Client: The target is a bacterial DUF1653 domain-containing protein: MNKGDDKPNYPAAGVYEHYKSAPTDRRYYQVLGTARHTETDEALVVYVPLYVTPEHTGLRLQVRPLAMFCETVQHNGKTIPRFQYIGPEL

The starting binder is a nanobody: QVQLVESGGALVQPGGSLRLSCAASGFIGDVLNMRWYRQAPGKEREWVAGMIVFISLLSYEDSVKGRFTISRDDARNTVYLQMNSLKPEDTAVYYCNVLDRKEYWGQGTQVTVSS

Folding the sequences together gives this model.
């Protein structure tokens, strides 16, 4: 790598809302930070859903590849972020 | 029926202390976060402190750091806000808030800091 180890721009820690979120079924997530997979060197965004479902009633730590977390999607004819930053407040 | 009920608001002199409580009931599963907001007369509601339950991740607005402490009582499904070294500018209605499949708010409890 040239200069090689410039850090990428990681998503800020804070509250995000998934693009499928709806007024009657909100999908809030707390991003904790970005990790590196020690075997593959892949960057993974670490987050927790702030809601429960009948199938998952407790806290769930989840990871998603950085590129997939940060991508845009087509939704209702518009290009929007998969995860929209709401704010830094816990 | 989901309910958030704040209590503990009172009139107190500057430099005094109060402990606010937020009791949560009626949620299907675990309550995974609890947050405190406040609203002074004529001002917008502002975030004060928050907690991700079960992993002890806590966060505070800068002006309350070192004076306010959020904590939880698992047995009572209750989150507390211990407020020390109170100042007149802490005067507000304090609300608790939970993010789940909806955003839930309590009715608020009045804190007045006045000599």
């Amino acid at each position: 790598m040239n200069k090689g180890d410039d850090k990428p721009n990681y998503p800020a820690a804070g509250v995000y809302e998934h693009y499928k979120s709806a007024p009657t079924d909100r999908r809030y997530y707390q991003v904790l930070g970005t990790a590196r997979h020690t075997e593959t060197d892949e960057a993974l965004v670490v987050y927790v859903p702030l809601y429960v479902t009948p199938e998952h009633t407790g806290l769930r730590l989840q990871v998603r590849p950085l590129a997939m977390f940060c991508e845009t999607v087509q939704h209702n004819g518009k290009t929007i972020p998969r995860f929209q930053y709401i704010g830094p407040e816990l | 029926q989901v309910q958030l009920v704040e209590s503990g608001g009172a009139l107190v002199q500057p430099g005094g202390s109060l402990r606010l409580s937020c009791a949560a009931s009626g949620f299907i599963g675990d309550v995974l976060n609890m947050r405190w907001y406040r609203q002074a007369p004529g001002k917008e509601r502002e975030w004060v402190a928050g907690m991700i339950v079960f992993i002890s991740l806590l966060s505070y607005e800068d002006s309350v750091k070192g004076r306010f402490t959020i904590s939880r009582d698992d047995a009572r499904n209750t989150v507390y806000l211990q407020m020390n070294s109170l100042k007149p500018e802490d005067t507000a209605v304090y609300y608790c808030n939970v993010l789940d499949r909806k955003e839930y708010w309590g009715q608020g409890t009045q804190v007045t800091v006045s000599s």

Where does it sit?

Consultant: It covers target strand residues Val15, Tyr28, Gln30 and Pro49, along with loop residues including Asp25, Arg26, Leu50 to Val52, Thr57 to Leu59, Glu89 and Leu90. The structures and binding effects here may be plausible, but all are computed rather than measured. Numbering runs sequentially along each chain, without an antibody scheme.

Client: The first mutant is Asn33Phe+Arg101Leu. Binder Asn33 grazes target Leu50, while Arg101 forms a salt bridge with target Asp25 and a backbone hydrogen bond with Arg26. Would the pair likely compromise the binder's hold?

Consultant: Yes, likely severely, and no reliable pose emerges. Leucine cannot keep the salt bridge and phenylalanine may crowd the interface, but their effects cannot be separated.

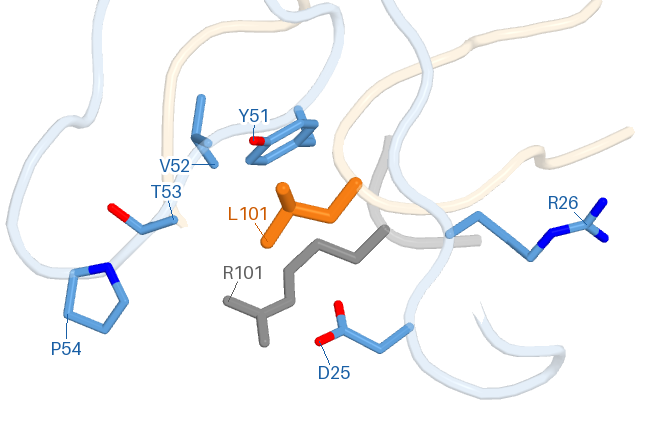
Arg101Leu overlaid on the earlier pose near target Asp25 and Arg26, with the old side chain gray, the new one orange and target residues blue. The close-ups each come from a single predicted structure, whose polar contacts are dashed; the text counts only contacts that most of the models share.

Client: Ile55 in CDR2 rests against target Leu59. Does Ile55Leu raise, lower or preserve predicted binding?

Consultant: It roughly preserves it. Leucine meets the same Leu59, as seems reasonable for an equally large hydrophobic side chain. The starting design remains the current lead.

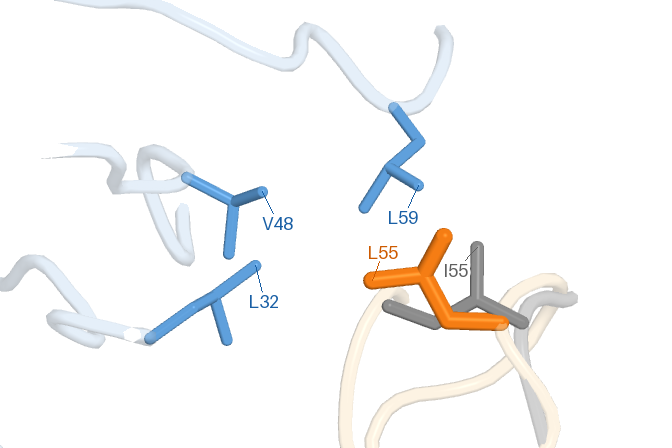
Ile55Leu with target Leu32, Val48 and Leu59.

Client: Binder Gly29 brushes target Val52 and Thr57, and Glu103 brushes target Tyr28. Is predicted binding diminished in Gly29Tyr+Glu103Lys?

Consultant: Yes, greatly, and the binder's placement becomes uncertain. A bulky ring may distort CDR1, or the charge reversal may unsettle CDR3.

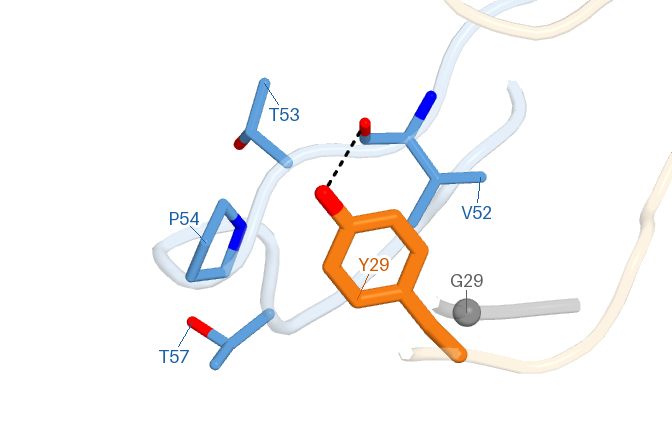
Gly29Tyr with target Val52, Pro54 and Thr57.

Client: Binder Arg35 and Ser59 both lie against target Leu90, and Arg35 hydrogen-bonds to its backbone. In what direction, if any, would Arg35Met+Ser59Asp move predicted binding?

Consultant: Sharply downward, with no dependable pose. Methionine gives up that hydrogen bond, and aspartate adds negative charge near the target's acidic end. Either could be responsible.

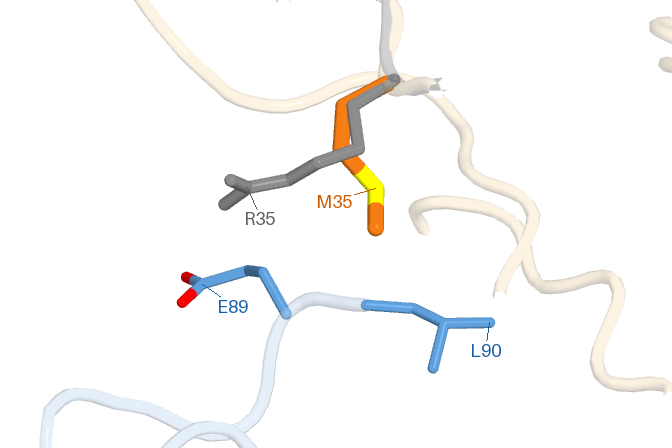
Arg35Met overlaid on the earlier pose, with target Glu89 and Leu90.

Client: Gly50 in CDR2 makes only glancing contact with target Leu90. Would Gly50Phe likely weaken the hold?

Consultant: Yes, the predicted loss is large, and the binder has no convincing placement. Glycine may be leaving room for Leu90 that a ring would fill.

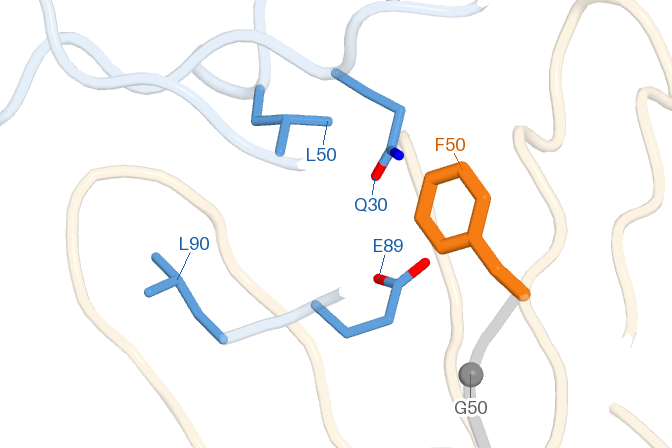
Gly50Phe with target Gln30, Leu50, Glu89 and Leu90.

Client: Binder Leu58 also just reaches target Leu90. Is Leu58Pro expected to raise, lower or preserve binding?

Consultant: It is expected to lower it, less drastically than the earlier losses, though the pose is again uncertain. Proline lacks a backbone hydrogen-bond donor and may disturb the stretch that presents binder Leu57 and Ser59 to Leu90.

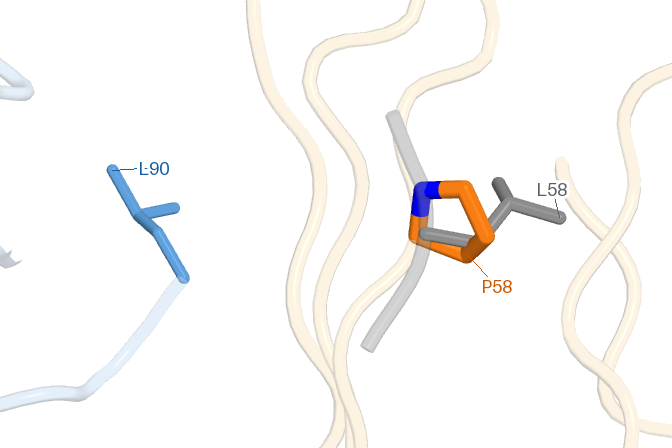
Leu58Pro beside target Leu90.

Client: Binder Val53 grazes target Leu59. Asp100 in CDR3 leans on target Tyr51 and hydrogen-bonds to the Val52 backbone. Is modelled binding diminished in Val53Asp+Asp100Gly?

Consultant: Yes, heavily, and no trustworthy pose remains. A charge near Leu59 may be costly, or glycine may make CDR3 too flexible.

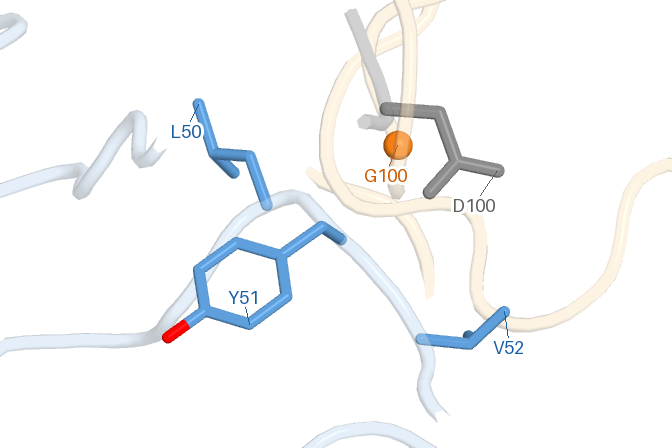
Asp100Gly overlaid on the earlier pose, with target Leu50, Tyr51 and Val52.

Client: Back to binder Gly29, at the edge of target Val52 and Thr57. Which way, if any, would Gly29Asp alone move computed binding?

Consultant: Far downward, without a credible pose. Such light contacts explain little, but CDR1 may need the small size or backbone freedom of glycine. That would fit the Gly29Tyr mutant too.

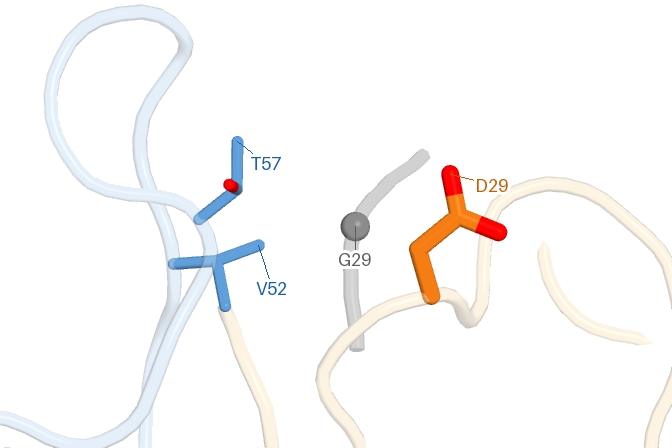
Gly29Asp overlaid on the earlier pose, with target Val52 and Thr57.

Client: Binder Asp30 shares a backbone-to-backbone hydrogen bond with target Thr57, and Asp100 contacts target Tyr51 and Val52. Would Asp30Asn+Asp100Ala likely compromise the hold?

Consultant: Unlikely; the hold would probably tighten, so this becomes the current lead. Asn30 hydrogen-bonds to the Thr57 backbone, while Ala100 only skims target Arg26, Tyr28, Leu50 and Tyr51. Elsewhere, binder Asn33 now packs against target Leu50, Ile52 against Leu59, and Leu99 against Val15. Shedding two negative charges may help the loops settle on this largely hydrophobic surface, though neither substitution can be credited alone.

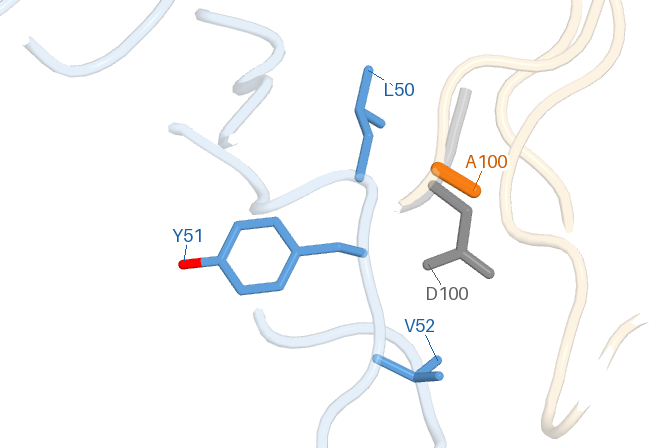
Asp100Ala with target Leu50, Tyr51 and Val52.

Client: In this lead, binder Asn33 sits against target Leu50, and Glu103 lightly touches target Tyr28. Does Asn33Val+Glu103Asp raise, lower or preserve predicted binding?

Consultant: It lowers it greatly, leaving the pose unresolved. Branched valine may fit poorly where asparagine sits, or the shorter acid may lose an interaction that supports CDR3.

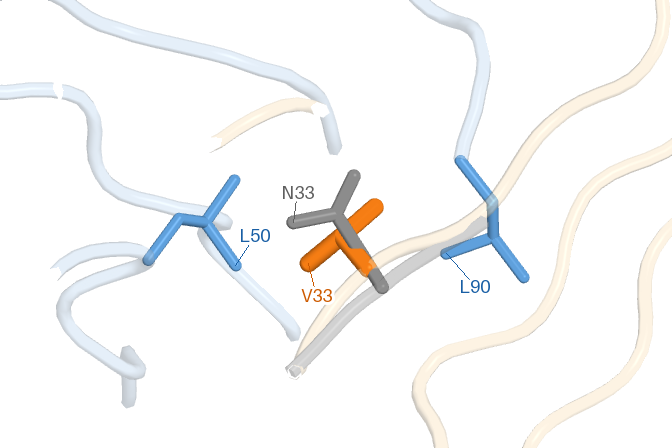
Asn33Val overlaid on the earlier pose, with target Leu50 and Leu90.

Client: Binder Asn30 hydrogen-bonds to target Thr57, and Arg101 still engages target Asp25 and Arg26. Is binding expected to be diminished in Asn30Val+Arg101His?

Consultant: Yes, by a wide margin, with no reliable placement. Valine has no polar side chain to offer, and histidine is shorter than arginine and mostly uncharged. Both ends of CDR contact could suffer, at Thr57 and at Asp25.

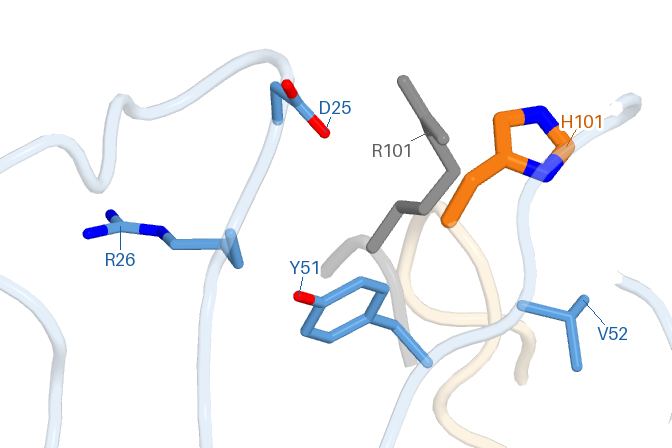
Arg101His with target Asp25, Arg26, Tyr51 and Val52.

Client: Binder Gly29 now brushes only target Val52, while Arg35 keeps its packing and hydrogen bond with target Leu90. Where would Gly29Arg+Arg35Tyr move predicted binding?

Consultant: Steeply downward, and the pose is in doubt. Tyrosine probably cannot copy the reach and charge of arginine, but losing Gly29 might suffice, as the Gly29Asp mutant suggests.

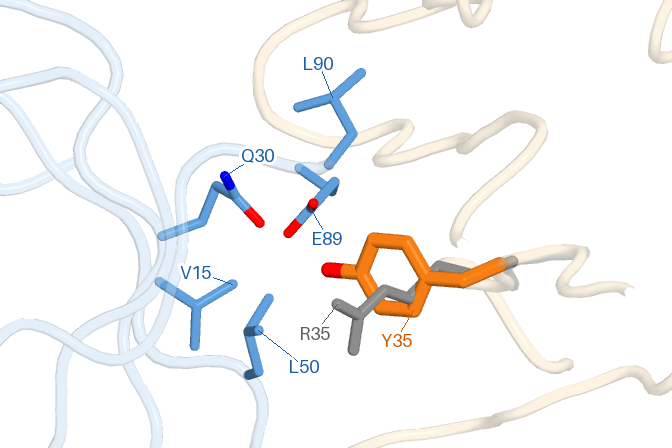
Arg35Tyr overlaid on the earlier pose, with target Gln30, Leu50, Glu89 and Leu90.

Client: Binder Leu32 nestles among target Leu50, Tyr51, Val52, Gly58 and Leu59, and Leu99 covers target Val15, Tyr28 and Leu50. Would Leu32Phe+Leu99Val likely loosen the hold?

Consultant: Yes, likely a great deal, and no believable pose results. Both remain hydrophobic, so shape may be the issue: phenylalanine could overfill one site, or valine fall short in the other.

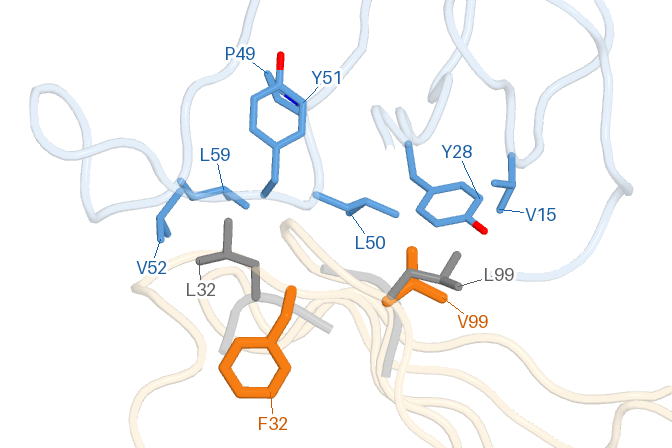
Leu32Phe+Leu99Val overlaid on the earlier pose, with target Val15, Tyr28, Leu50, Val52 and Leu59.

Client: Binder Ser59 lies against target Leu90, and Ala100 skims the target around Leu50 and Tyr51. Does Ser59Ala+Ala100Asp raise, lower or preserve computed binding?

Consultant: It lowers it substantially, and the placement is unclear. The starting design accommodates Asp100, which casts suspicion on losing the serine hydroxyl, although aspartate may behave differently alongside Asn30.

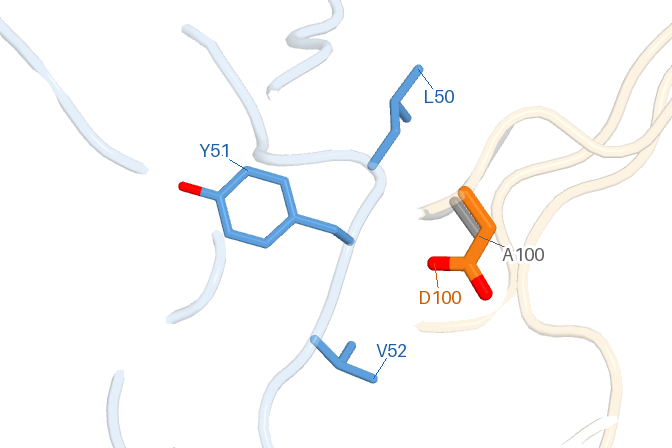
Ala100Asp with target Leu50, Tyr51 and Val52.

Client: Binder Gly50 still just touches target Leu90. Is predicted binding diminished in Gly50Ile?

Consultant: Yes, drastically, with no dependable pose. Isoleucine and phenylalanine each fare badly on their own here, which suggests too little room for a bulky side chain.

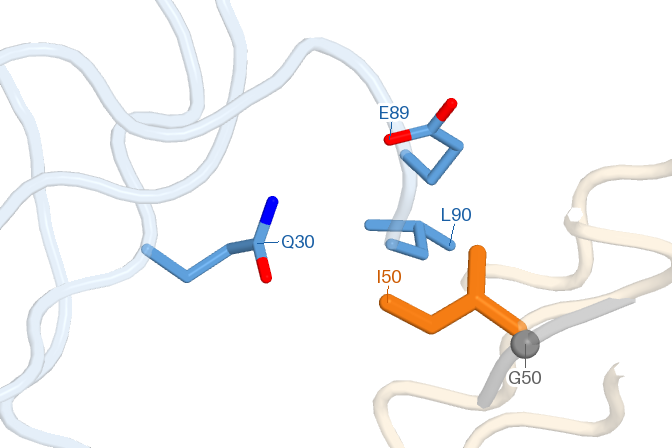
Gly50Ile overlaid on the earlier pose, with target Gln30, Glu89 and Leu90.

Client: Binder Glu103 has only its faint contact with target Tyr28. In what direction, if any, would Glu103Phe move modelled binding?

Consultant: Strongly downward, and the pose cannot be trusted. That contact does not explain the loss. Glutamate may help organize CDR3, which would also fit the mutants carrying lysine or aspartate here.

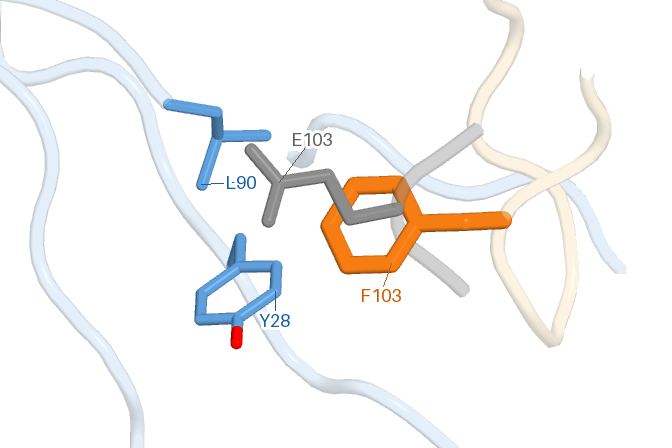
Glu103Phe with target Tyr28 and Leu90.

Client: Binder Ile55 still rests on target Leu59. Would Ile55Leu, made in the current lead, likely compromise the hold?

Consultant: Unlikely; it would probably tighten, and this mutant takes over as the current lead. Leu55 keeps the Leu59 contact, while binder Ile52 loses its own, so the contacts offer no clear explanation. Since the same substitution is neutral in the starting design, its benefit may depend on Asn30 and Ala100.

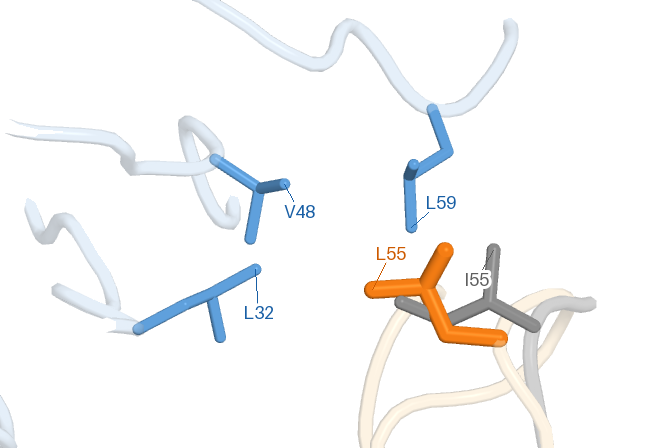
Ile55Leu with target Leu32, Val48 and Leu59.

Client: Binder Ile52 lies against target Gln30 and Leu90, and Phe54 grazes target Leu59. Does Ile52Leu+Phe54Glu raise, lower or preserve predicted binding?

Consultant: It raises it, and both substitutions are kept. Leu52 retains the same partners, while Glu54 packs against target Gly58 and Leu59 and hydrogen-bonds to the Leu59 backbone. Trading a little-used ring for a hydrogen-bond acceptor is a plausible reason, but Leu52 may contribute too.

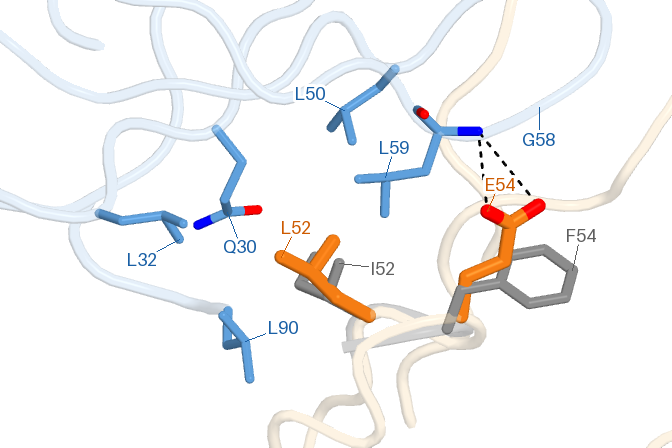
Ile52Leu+Phe54Glu with target Gln30, Gly58, Leu59 and Leu90.

Client: Which design is best overall?

Consultant: That last mutant, which carries Asp30Asn+Ile52Leu+Phe54Glu+Ile55Leu+Asp100Ala. It is predicted to bind far better than the starting design, although confidence in its interface is only moderate.

Its sequence is: QVQLVESGGALVQPGGSLRLSCAASGFIGNVLNMRWYRQAPGKEREWVAGMLVELSLLSYEDSVKGRFTISRDDARNTVYLQMNSLKPEDTAVYYCNVLARKEYWGQGTQVTVSS

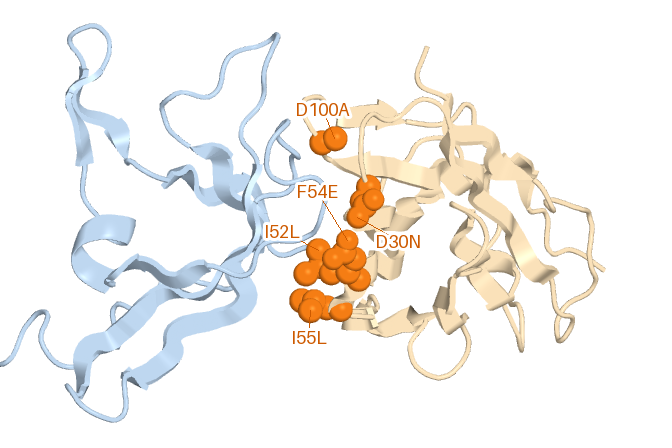
The final complex, with the target pale blue, the binder pale orange and side chains that differ from the start as orange spheres.

Client: What does this target want from a binder?

Consultant: The predictions favor leucine-sized hydrophobic side chains over its nonpolar surface: binder Leu32 among target Leu50 to Val52 and Leu59, Leu99 across Val15, Tyr28 and Leu50, and Leu55 on Leu59. Around target Leu90 they favor a close enclosure of binder Arg35, Leu52, Leu57, Ser59 and framework Trp47, with Gly50 apparently leaving space.

The favored polar contacts go mostly to the target's backbone, from binder Asn30 to Thr57, Glu54 to Leu59, and Arg35 and Trp47 to Leu90. Binder Arg101 adds the salt bridge to target Asp25, and the favored design has a small, neutral Ala100 next to it. Support for many of these choices comes from contacts and paired substitutions, so their individual worth is uncertain.

The clearest things to avoid in the binder are bulk at Gly50, aspartate at Gly29, proline at Leu58 and phenylalanine at Glu103, each predicted to weaken binding on its own. All four residues scarcely touch the target, so a light contact is no assurance that a position is free to change.